Interviewer: What chemical problem does this site pose?

Designer: The target, ribosome-binding factor A from Opitutaceae, presents greasy side chains and strand backbone among charged helices and loops. Our nanobody has to cover the hydrophobic parts without stranding polar groups. All structures and binding outcomes here are computational estimates, with nothing measured.

Interviewer: The target sequence is MSNRTIRIAELVQRELGTYLHTKYKQEAVAITVAGVEVAPDLKTGKVFFSIFGDDETVAERFRWLLRKRGELRRELAKHIKIKHSPDWVFQMDEAINRGNRVLDLLDDIDRADRDREKETNE

The starting nanobody is QVQLQESGGGLVQAGGSLRLSCAASGNTLSDGPMGWYRQAPGKEREFVAAIDPSGSALYADSVKGRFTISRDNAKNTVYLQMNSLKPEDTAVYYCASSPERYWGQGTQVTVSS

Predicted structure:
Amino acid sequence: MSNRTIRIAELVQRELGTYLHTKYKQEAVAITVAGVEVAPDLKTGKVFFSIFGDDETVAERFRWLLRKRGELRRELAKHIKIKHSPDWVFQMDEAINRGNRVLDLLDDIDRADRDREKETNE
Amino acid sequence: QVQLQESGGGLVQAGGSLRLSCAASGNTLSDGPMGWYRQAPGKEREFVAAIDPSGSALYADSVKGRFTISRDNAKNTVYLQMNSLKPEDTAVYYCASSPERYWGQGTQVTVSS
Repeated sequence: MSNRTIRIAELVQRELGTYLHTKYKQEAVAITVAGVEVAPDLKTGKVFFSIFGDDETVAERFRWLLRKRGELRRELAKHIKIKHSPDWVFQMDEAINRGNRVLDLLDDIDRADRDREKETNE
Repeated sequence: QVQLQESGGGLVQAGGSLRLSCAASGNTLSDGPMGWYRQAPGKEREFVAAIDPSGSALYADSVKGRFTISRDNAKNTVYLQMNSLKPEDTAVYYCASSPERYWGQGTQVTVSS
């Protein structure tokens, strides 16, 4: 684990959080960027979100985040000084208090997102 | 590390009111949302309300219109004003900070009919 991946992760967490709460203040009121991980080769990374809310609200807000993923990746690219921006994957932080219903909804959202990507590659 | 101290719980008759407080220590709590969850015996913990540093709030449908969350950033304290209480509101109420990894000890609210 290198100092560079740590610095990139900290930068992404800070800049993404600021951007969401500045541009999407009402939509992001209960959303927190809980953590960021960057692969050693800098080609991929994960952004973990924590969302306050009941199960359906959490799933809907995460779905909203996935719809914004392209915009958010583009915004992050402005701040990261590397040759290629990592491919950012958005995930829910697995913090305590997730009910079975939320986990099922999140799994369905993740599956639909991956299926959509496979169809565009055909 | 962050510490959360809930207070204000107790026994109250249906239709009554209580005000819960959550005092926070640590710099990270002033920068993000804070909220309340509750857990009744034998049930999963459920969301009640959240408030961000700017004062914007979100409520569970079951408490909307009866509960009000507010925040005093200078005191690092969040309040939950609970009006028109029902027996169904009986639970241990937990204060939570973002990310949802910091929880207080909880305060018991009991609403008798």

How should we read the positions?

Designer: Numbering is sequential along each chain, with no antibody scheme. Swapped residues belong to the binder, and the residues they touch belong to the target. Each mutant is compared with the baseline, the best design so far.

Interviewer: In CDR3, E100 only grazes I96. Judge E100M: does predicted binding drop?

Designer: No, it climbs sharply, making this the baseline. Methionine packs against F52 and I96, and binder P99 gains a backbone hydrogen bond to S50, though binder S98 leaves F52. A hydrophobic chain probably suits this greasy patch better than a charge.

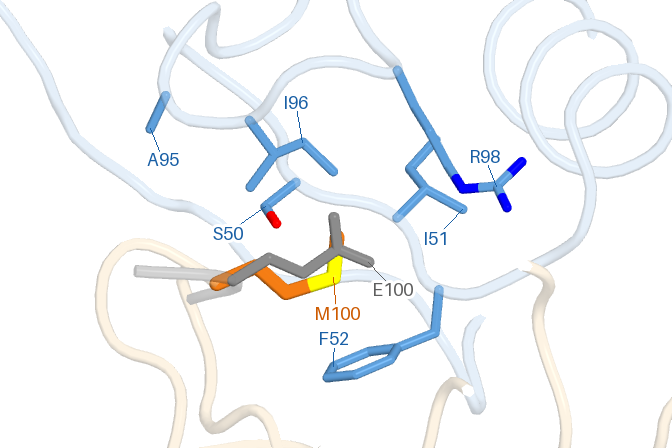
E100M near target F52 and I96, with the old side chain gray, the new one orange and target residues blue. Each close-up shows one of several predicted models, with close polar atoms joined by dashes; a bond that most other predictions lack is treated as absent in the text.

Interviewer: P33 in CDR1 rests on A30 and F52. Would P33Q be expected to bind less well?

Designer: Yes, less well. Glutamine keeps both contacts and adds hydrogen bonds to T32 and the backbone of A28, V29 and I31. Those gains leave the decline unexplained.

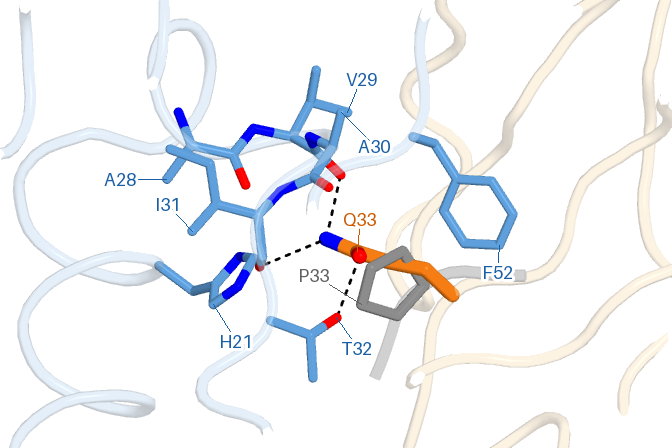
P33Q beside target A28, V29, A30, I31, T32 and F52.

Interviewer: M100 lies against F52 and I96. Does M100I make a weaker binder in the model?

Designer: Not weaker, about equivalent, so methionine stays. Isoleucine keeps F52 but loses I96, and the backbone bond to S50 shifts from binder P99 to I100. Either hydrophobic shape seems acceptable.

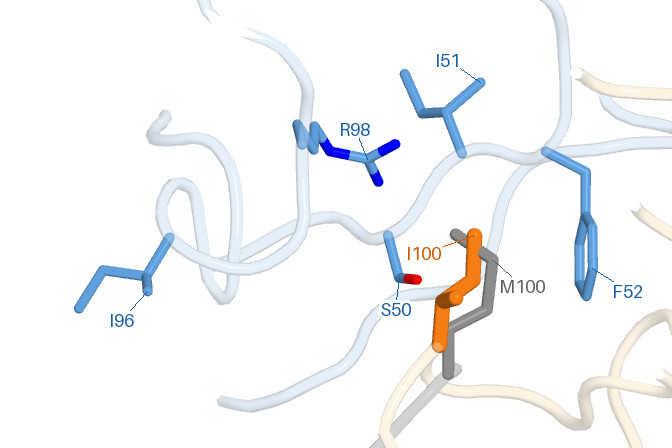
M100I near target S50, F52 and I96.

Interviewer: G35 in CDR1 just brushes F52. With G35I, does computed binding drop?

Designer: Yes, steeply, and no reliable binding arrangement emerges. Glycine may leave room for F52 that isoleucine fills.

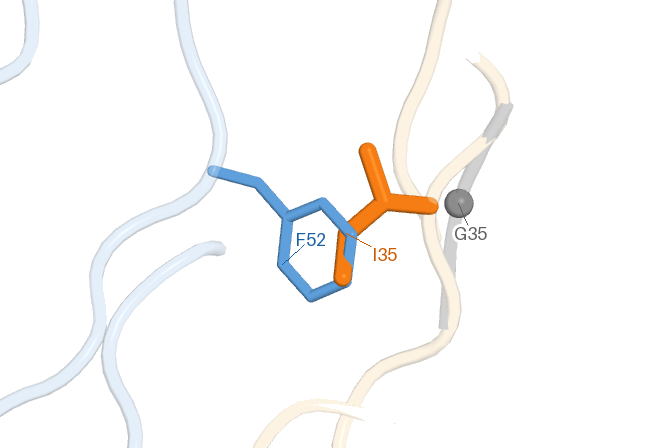
G35I laid onto the earlier design's pose, beside target F52.

Interviewer: S56 in CDR2 touches V29, while P99 touches A34 and bonds through its backbone to S50. Would S56Y/P99T be predicted to bind less well?

Designer: No, better, and both swaps enter the baseline. Tyrosine spreads across K25, Q26 and V29, threonine preserves proline's contacts, and binder S98 gains a backbone bond to T32. The ring's wider coverage may help, but neither swap is tested alone.

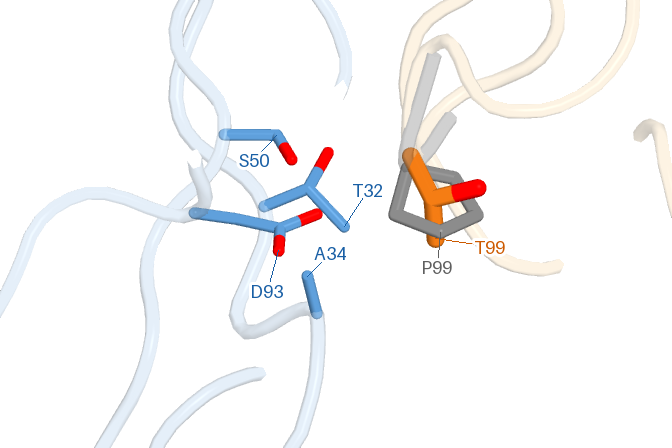
P99T among target T32, A34, S50 and D93.

Interviewer: Y56 covers that trio, A57's backbone bonds to Q26, and S98 packs and bonds with T32. Is Y56N/A57P/S98Y a weaker binder in the model?

Designer: Yes, far weaker. Asparagine scarcely reaches V29, and proline, which has no backbone NH, makes no lasting contact. Y98 touches T32 without the bond, and binder M100 loses a contact with I51. Any of these losses could contribute.

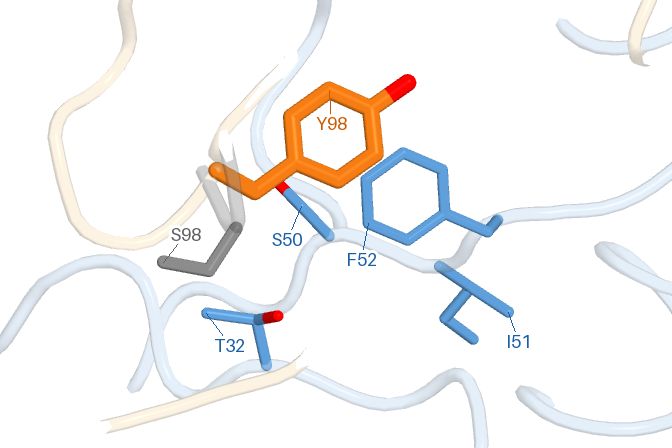
S98Y near target T32, S50, I51 and F52.

Interviewer: Y56T/T99R changes that same tyrosine and the threonine meeting A34 and S50. Does predicted binding drop?

Designer: Yes, heavily. T56 retains only V29, while R99 gives up both partners and merely skims T32. Lost coverage and a lost backbone bond are both plausible causes.

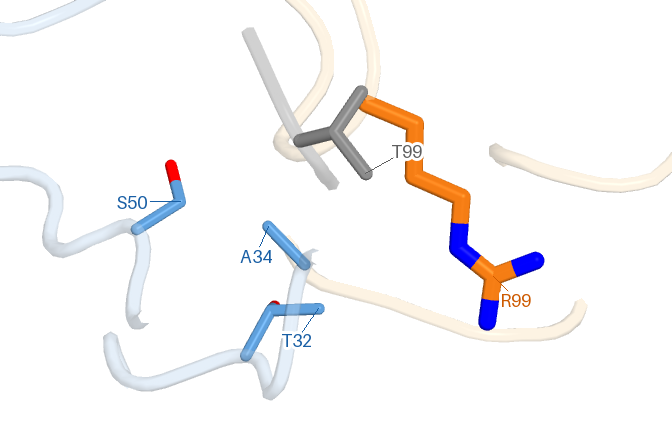
T99R near target T32, A34 and S50.

Interviewer: D52 in CDR2 sits against V29. Would D52W be expected to bind less well?

Designer: Yes, much less well. Tryptophan reaches V29, A30 and F52, and binder Y37 picks up target R98. But the binder's Y56 loses Q26, its A96 loses F52, and its S98 loses the T32 bond. The bulky ring seems to dislodge the surrounding interface.

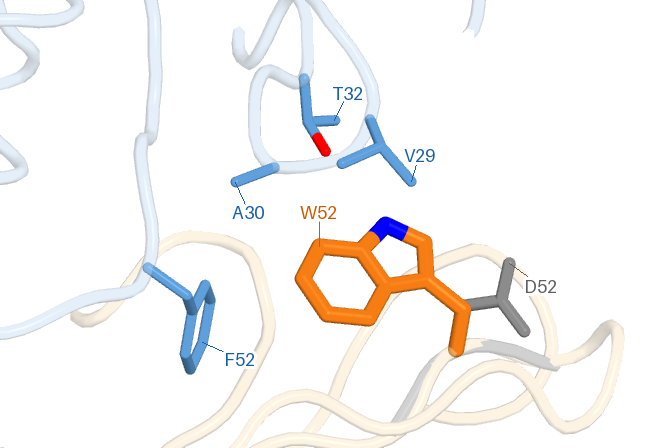
D52W near target V29, A30, T32 and F52, with the old binder laid onto the new pose.

Interviewer: R101 in CDR3 forms a salt bridge with D93 and leans on A95. Paired with a change at the aspartate touching V29, is D52L/R101L modelled as weaker?

Designer: Yes, far weaker, with no dependable pose. Leucine cannot form that salt bridge, though either swap could be responsible.

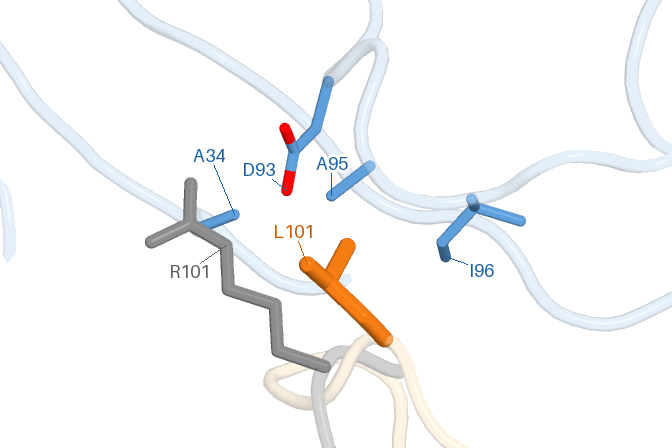
R101L near target A34, D93, A95 and I96.

Interviewer: Return to G35 and its faint contact with F52. With G35Y, does computed binding drop?

Designer: Yes, drastically, and the model cannot place the binder with confidence. As with isoleucine, crowding is the likely cause.

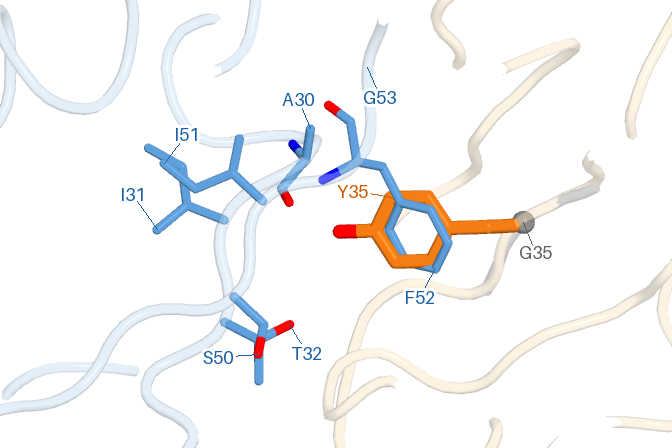
G35Y laid onto the earlier design's pose, near target T32, I51 and F52.

Interviewer: R101 still engages D93 and A95. Would R101H be predicted to bind less well?

Designer: Yes, less well. Histidine hydrogen-bonds to D93, but the salt bridge and A95 contact go, and binder T99 loses A34 and S50. A shorter, mostly neutral side chain probably cannot match arginine's reach and charge.

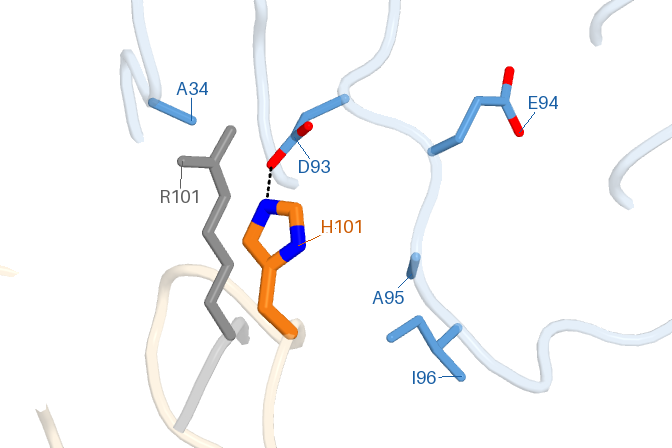
R101H near target A34, D93 and A95.

Interviewer: The binder's A50, in CDR2, contacts F52. Does A50I weaken modelled binding?

Designer: Yes, greatly. Isoleucine touches both A30 and F52, and binder L58 reaches V29, but binder M100 comes off I51. The added bulk may disturb the fit around F52.

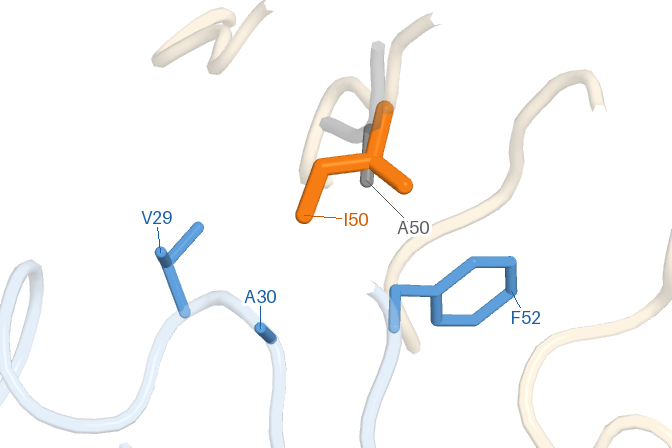
A50I beside target V29, A30 and F52.

Interviewer: Y56 covers the helix, T99 meets A34 and S50, and R101 pairs with D93. Judge Y56N/T99I/R101F: does predicted binding drop?

Designer: Yes, a long way. N56 keeps only V29, I99 barely reaches T32 and A34, and F101 trades the salt bridge for packing on S50 and I96. Binder S98 rearranges its T32 bond and gains F52, while binder M100 loses I51 and F52. The damage cannot be pinned on one swap.

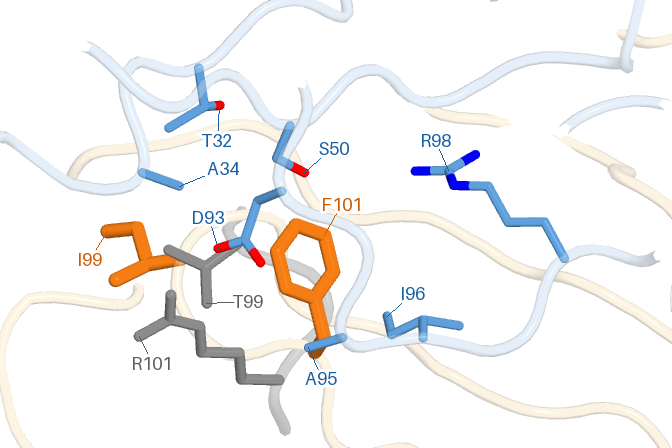
R101F and T99I near target T32, A34, S50, D93 and I96.

Interviewer: P33 lies on A30 and F52, and D52 on V29. Would P33L/D52L be expected to bind less well?

Designer: Yes, much less well, with no credible pose to interpret. Both mutants containing D52L lose their pose, which casts suspicion on it without isolating it.

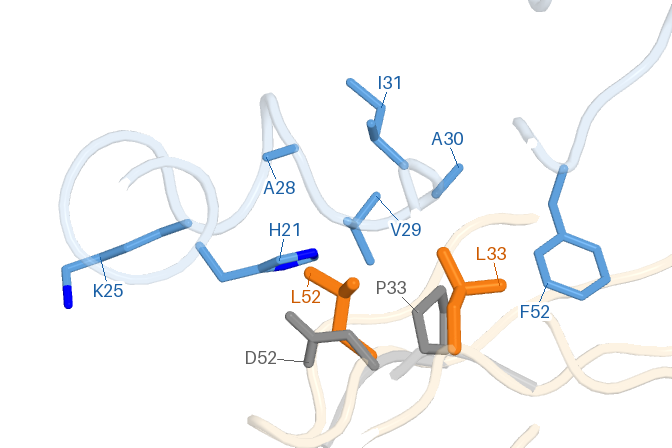
P33L and D52L laid onto the earlier design's pose, near target V29, A30 and F52.

Interviewer: Y56 spans K25, Q26 and V29, and S98 holds T32. Is Y56D/S98T computed to be weaker?

Designer: Yes, far weaker. Aspartate keeps only V29, and threonine touches T32 without the backbone bond. Every replacement of Y56 shrinks its coverage, although each comes with other swaps.

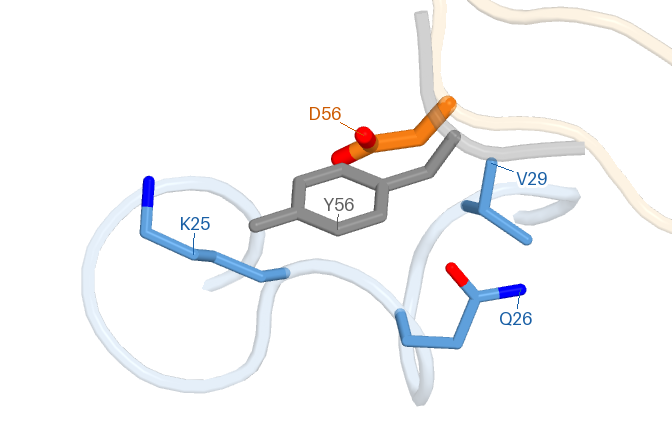
Y56D beside target K25, Q26 and V29.

Interviewer: P33 contacts A30 and F52, while the backbones of A57 and S98 bond to Q26 and T32. With P33Q/A57T/S98G, does predicted binding drop?

Designer: No, it climbs, and all three join the baseline. Glutamine now hydrogen-bonds to H21 and T32 and packs against H21 and F52. T57 and G98 preserve the backbone bonds. Since P33Q alone hurt an earlier baseline, its effect may depend on its neighbors, and the credit cannot be divided.

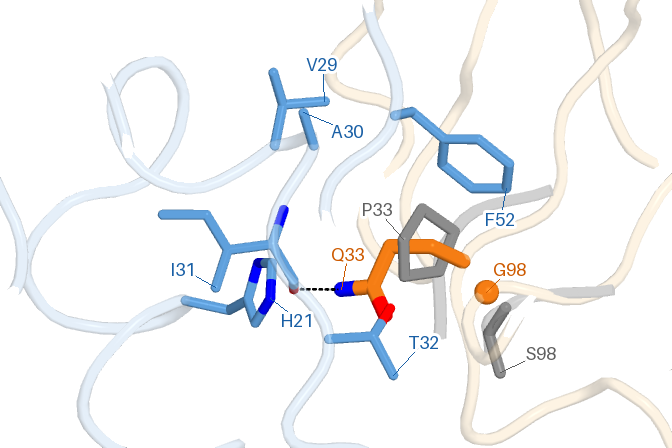
P33Q and S98G near target H21, T32 and F52.

Interviewer: G98 makes that backbone bond to T32. Would G98T be predicted to bind less well?

Designer: Yes, much less well. Threonine packs against T32 and F52 but loses the bond. Serine and glycine both allow it, whereas threonine and tyrosine do not, suggesting that a larger side chain obstructs the backbone's approach.

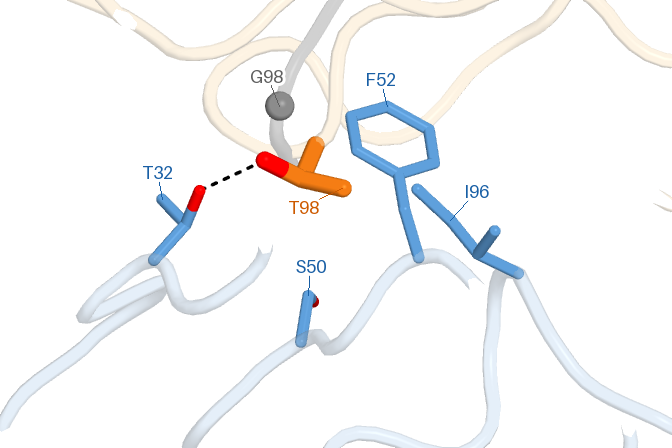
G98T near target T32, S50 and F52.

Interviewer: Binder G35 brushes F52, and binder A50 rests on it. Is G35F/A50N weaker in the model?

Designer: Yes, far weaker, with no trustworthy pose. Both swaps enlarge residues beside F52, which fits the crowding inferred earlier.

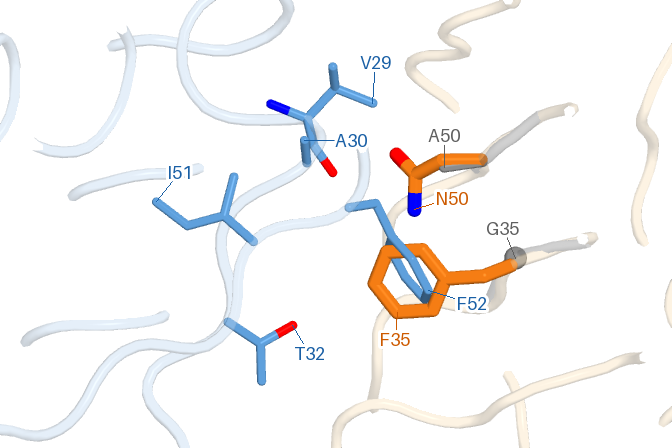
G35F and A50N laid onto the earlier design's pose, near target A30, T32 and F52.

Interviewer: Which design comes out best overall?

Designer: The one carrying P33Q/S56Y/A57T/S98G/P99T/E100M. It is predicted to bind far better than the start, with a confidently modelled interface. Its sequence is QVQLQESGGGLVQAGGSLRLSCAASGNTLSDGQMGWYRQAPGKEREFVAAIDPSGYTLYADSVKGRFTISRDNAKNTVYLQMNSLKPEDTAVYYCASGTMRYWGQGTQVTVSS

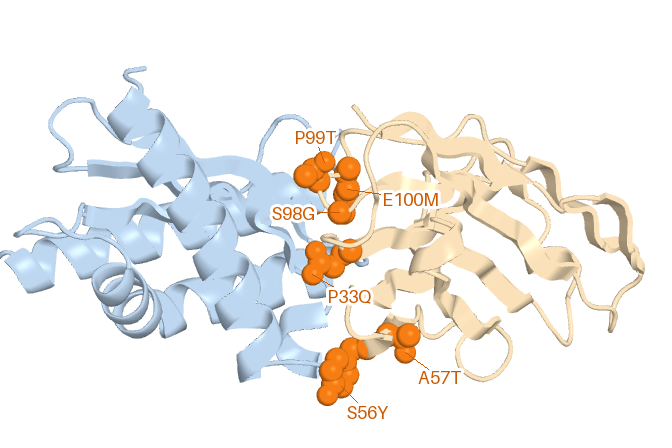
The final complex, with the target pale blue, the binder pale orange and side chains that differ from the start as orange spheres.

Interviewer: What does this target want from a binder?

Designer: The predictions favor enclosing target F52 with the binder's framework aromatics Y37 and F47, a small A50, and a hydrophobic residue at 100, where methionine also reaches target I51 and I96. Binder G35 appears to leave the necessary room.

Around that center, they favor a broad tyrosine at 56 over target K25, Q26 and V29, and arginine at 101 for target D93. The binder's polar Q33 and D52 both bond to target H21, though glutamine's value seems to depend on context. Backbone bonds from binder positions 57, 98 and 99 to target Q26, T32 and S50 are worth preserving, with glycine or serine at 98.

They argue against added bulk at binder positions 35, 50, 52 and 98, and against giving up the salt bridge. Extra packing tends to be a poor trade when it displaces contacts already in place.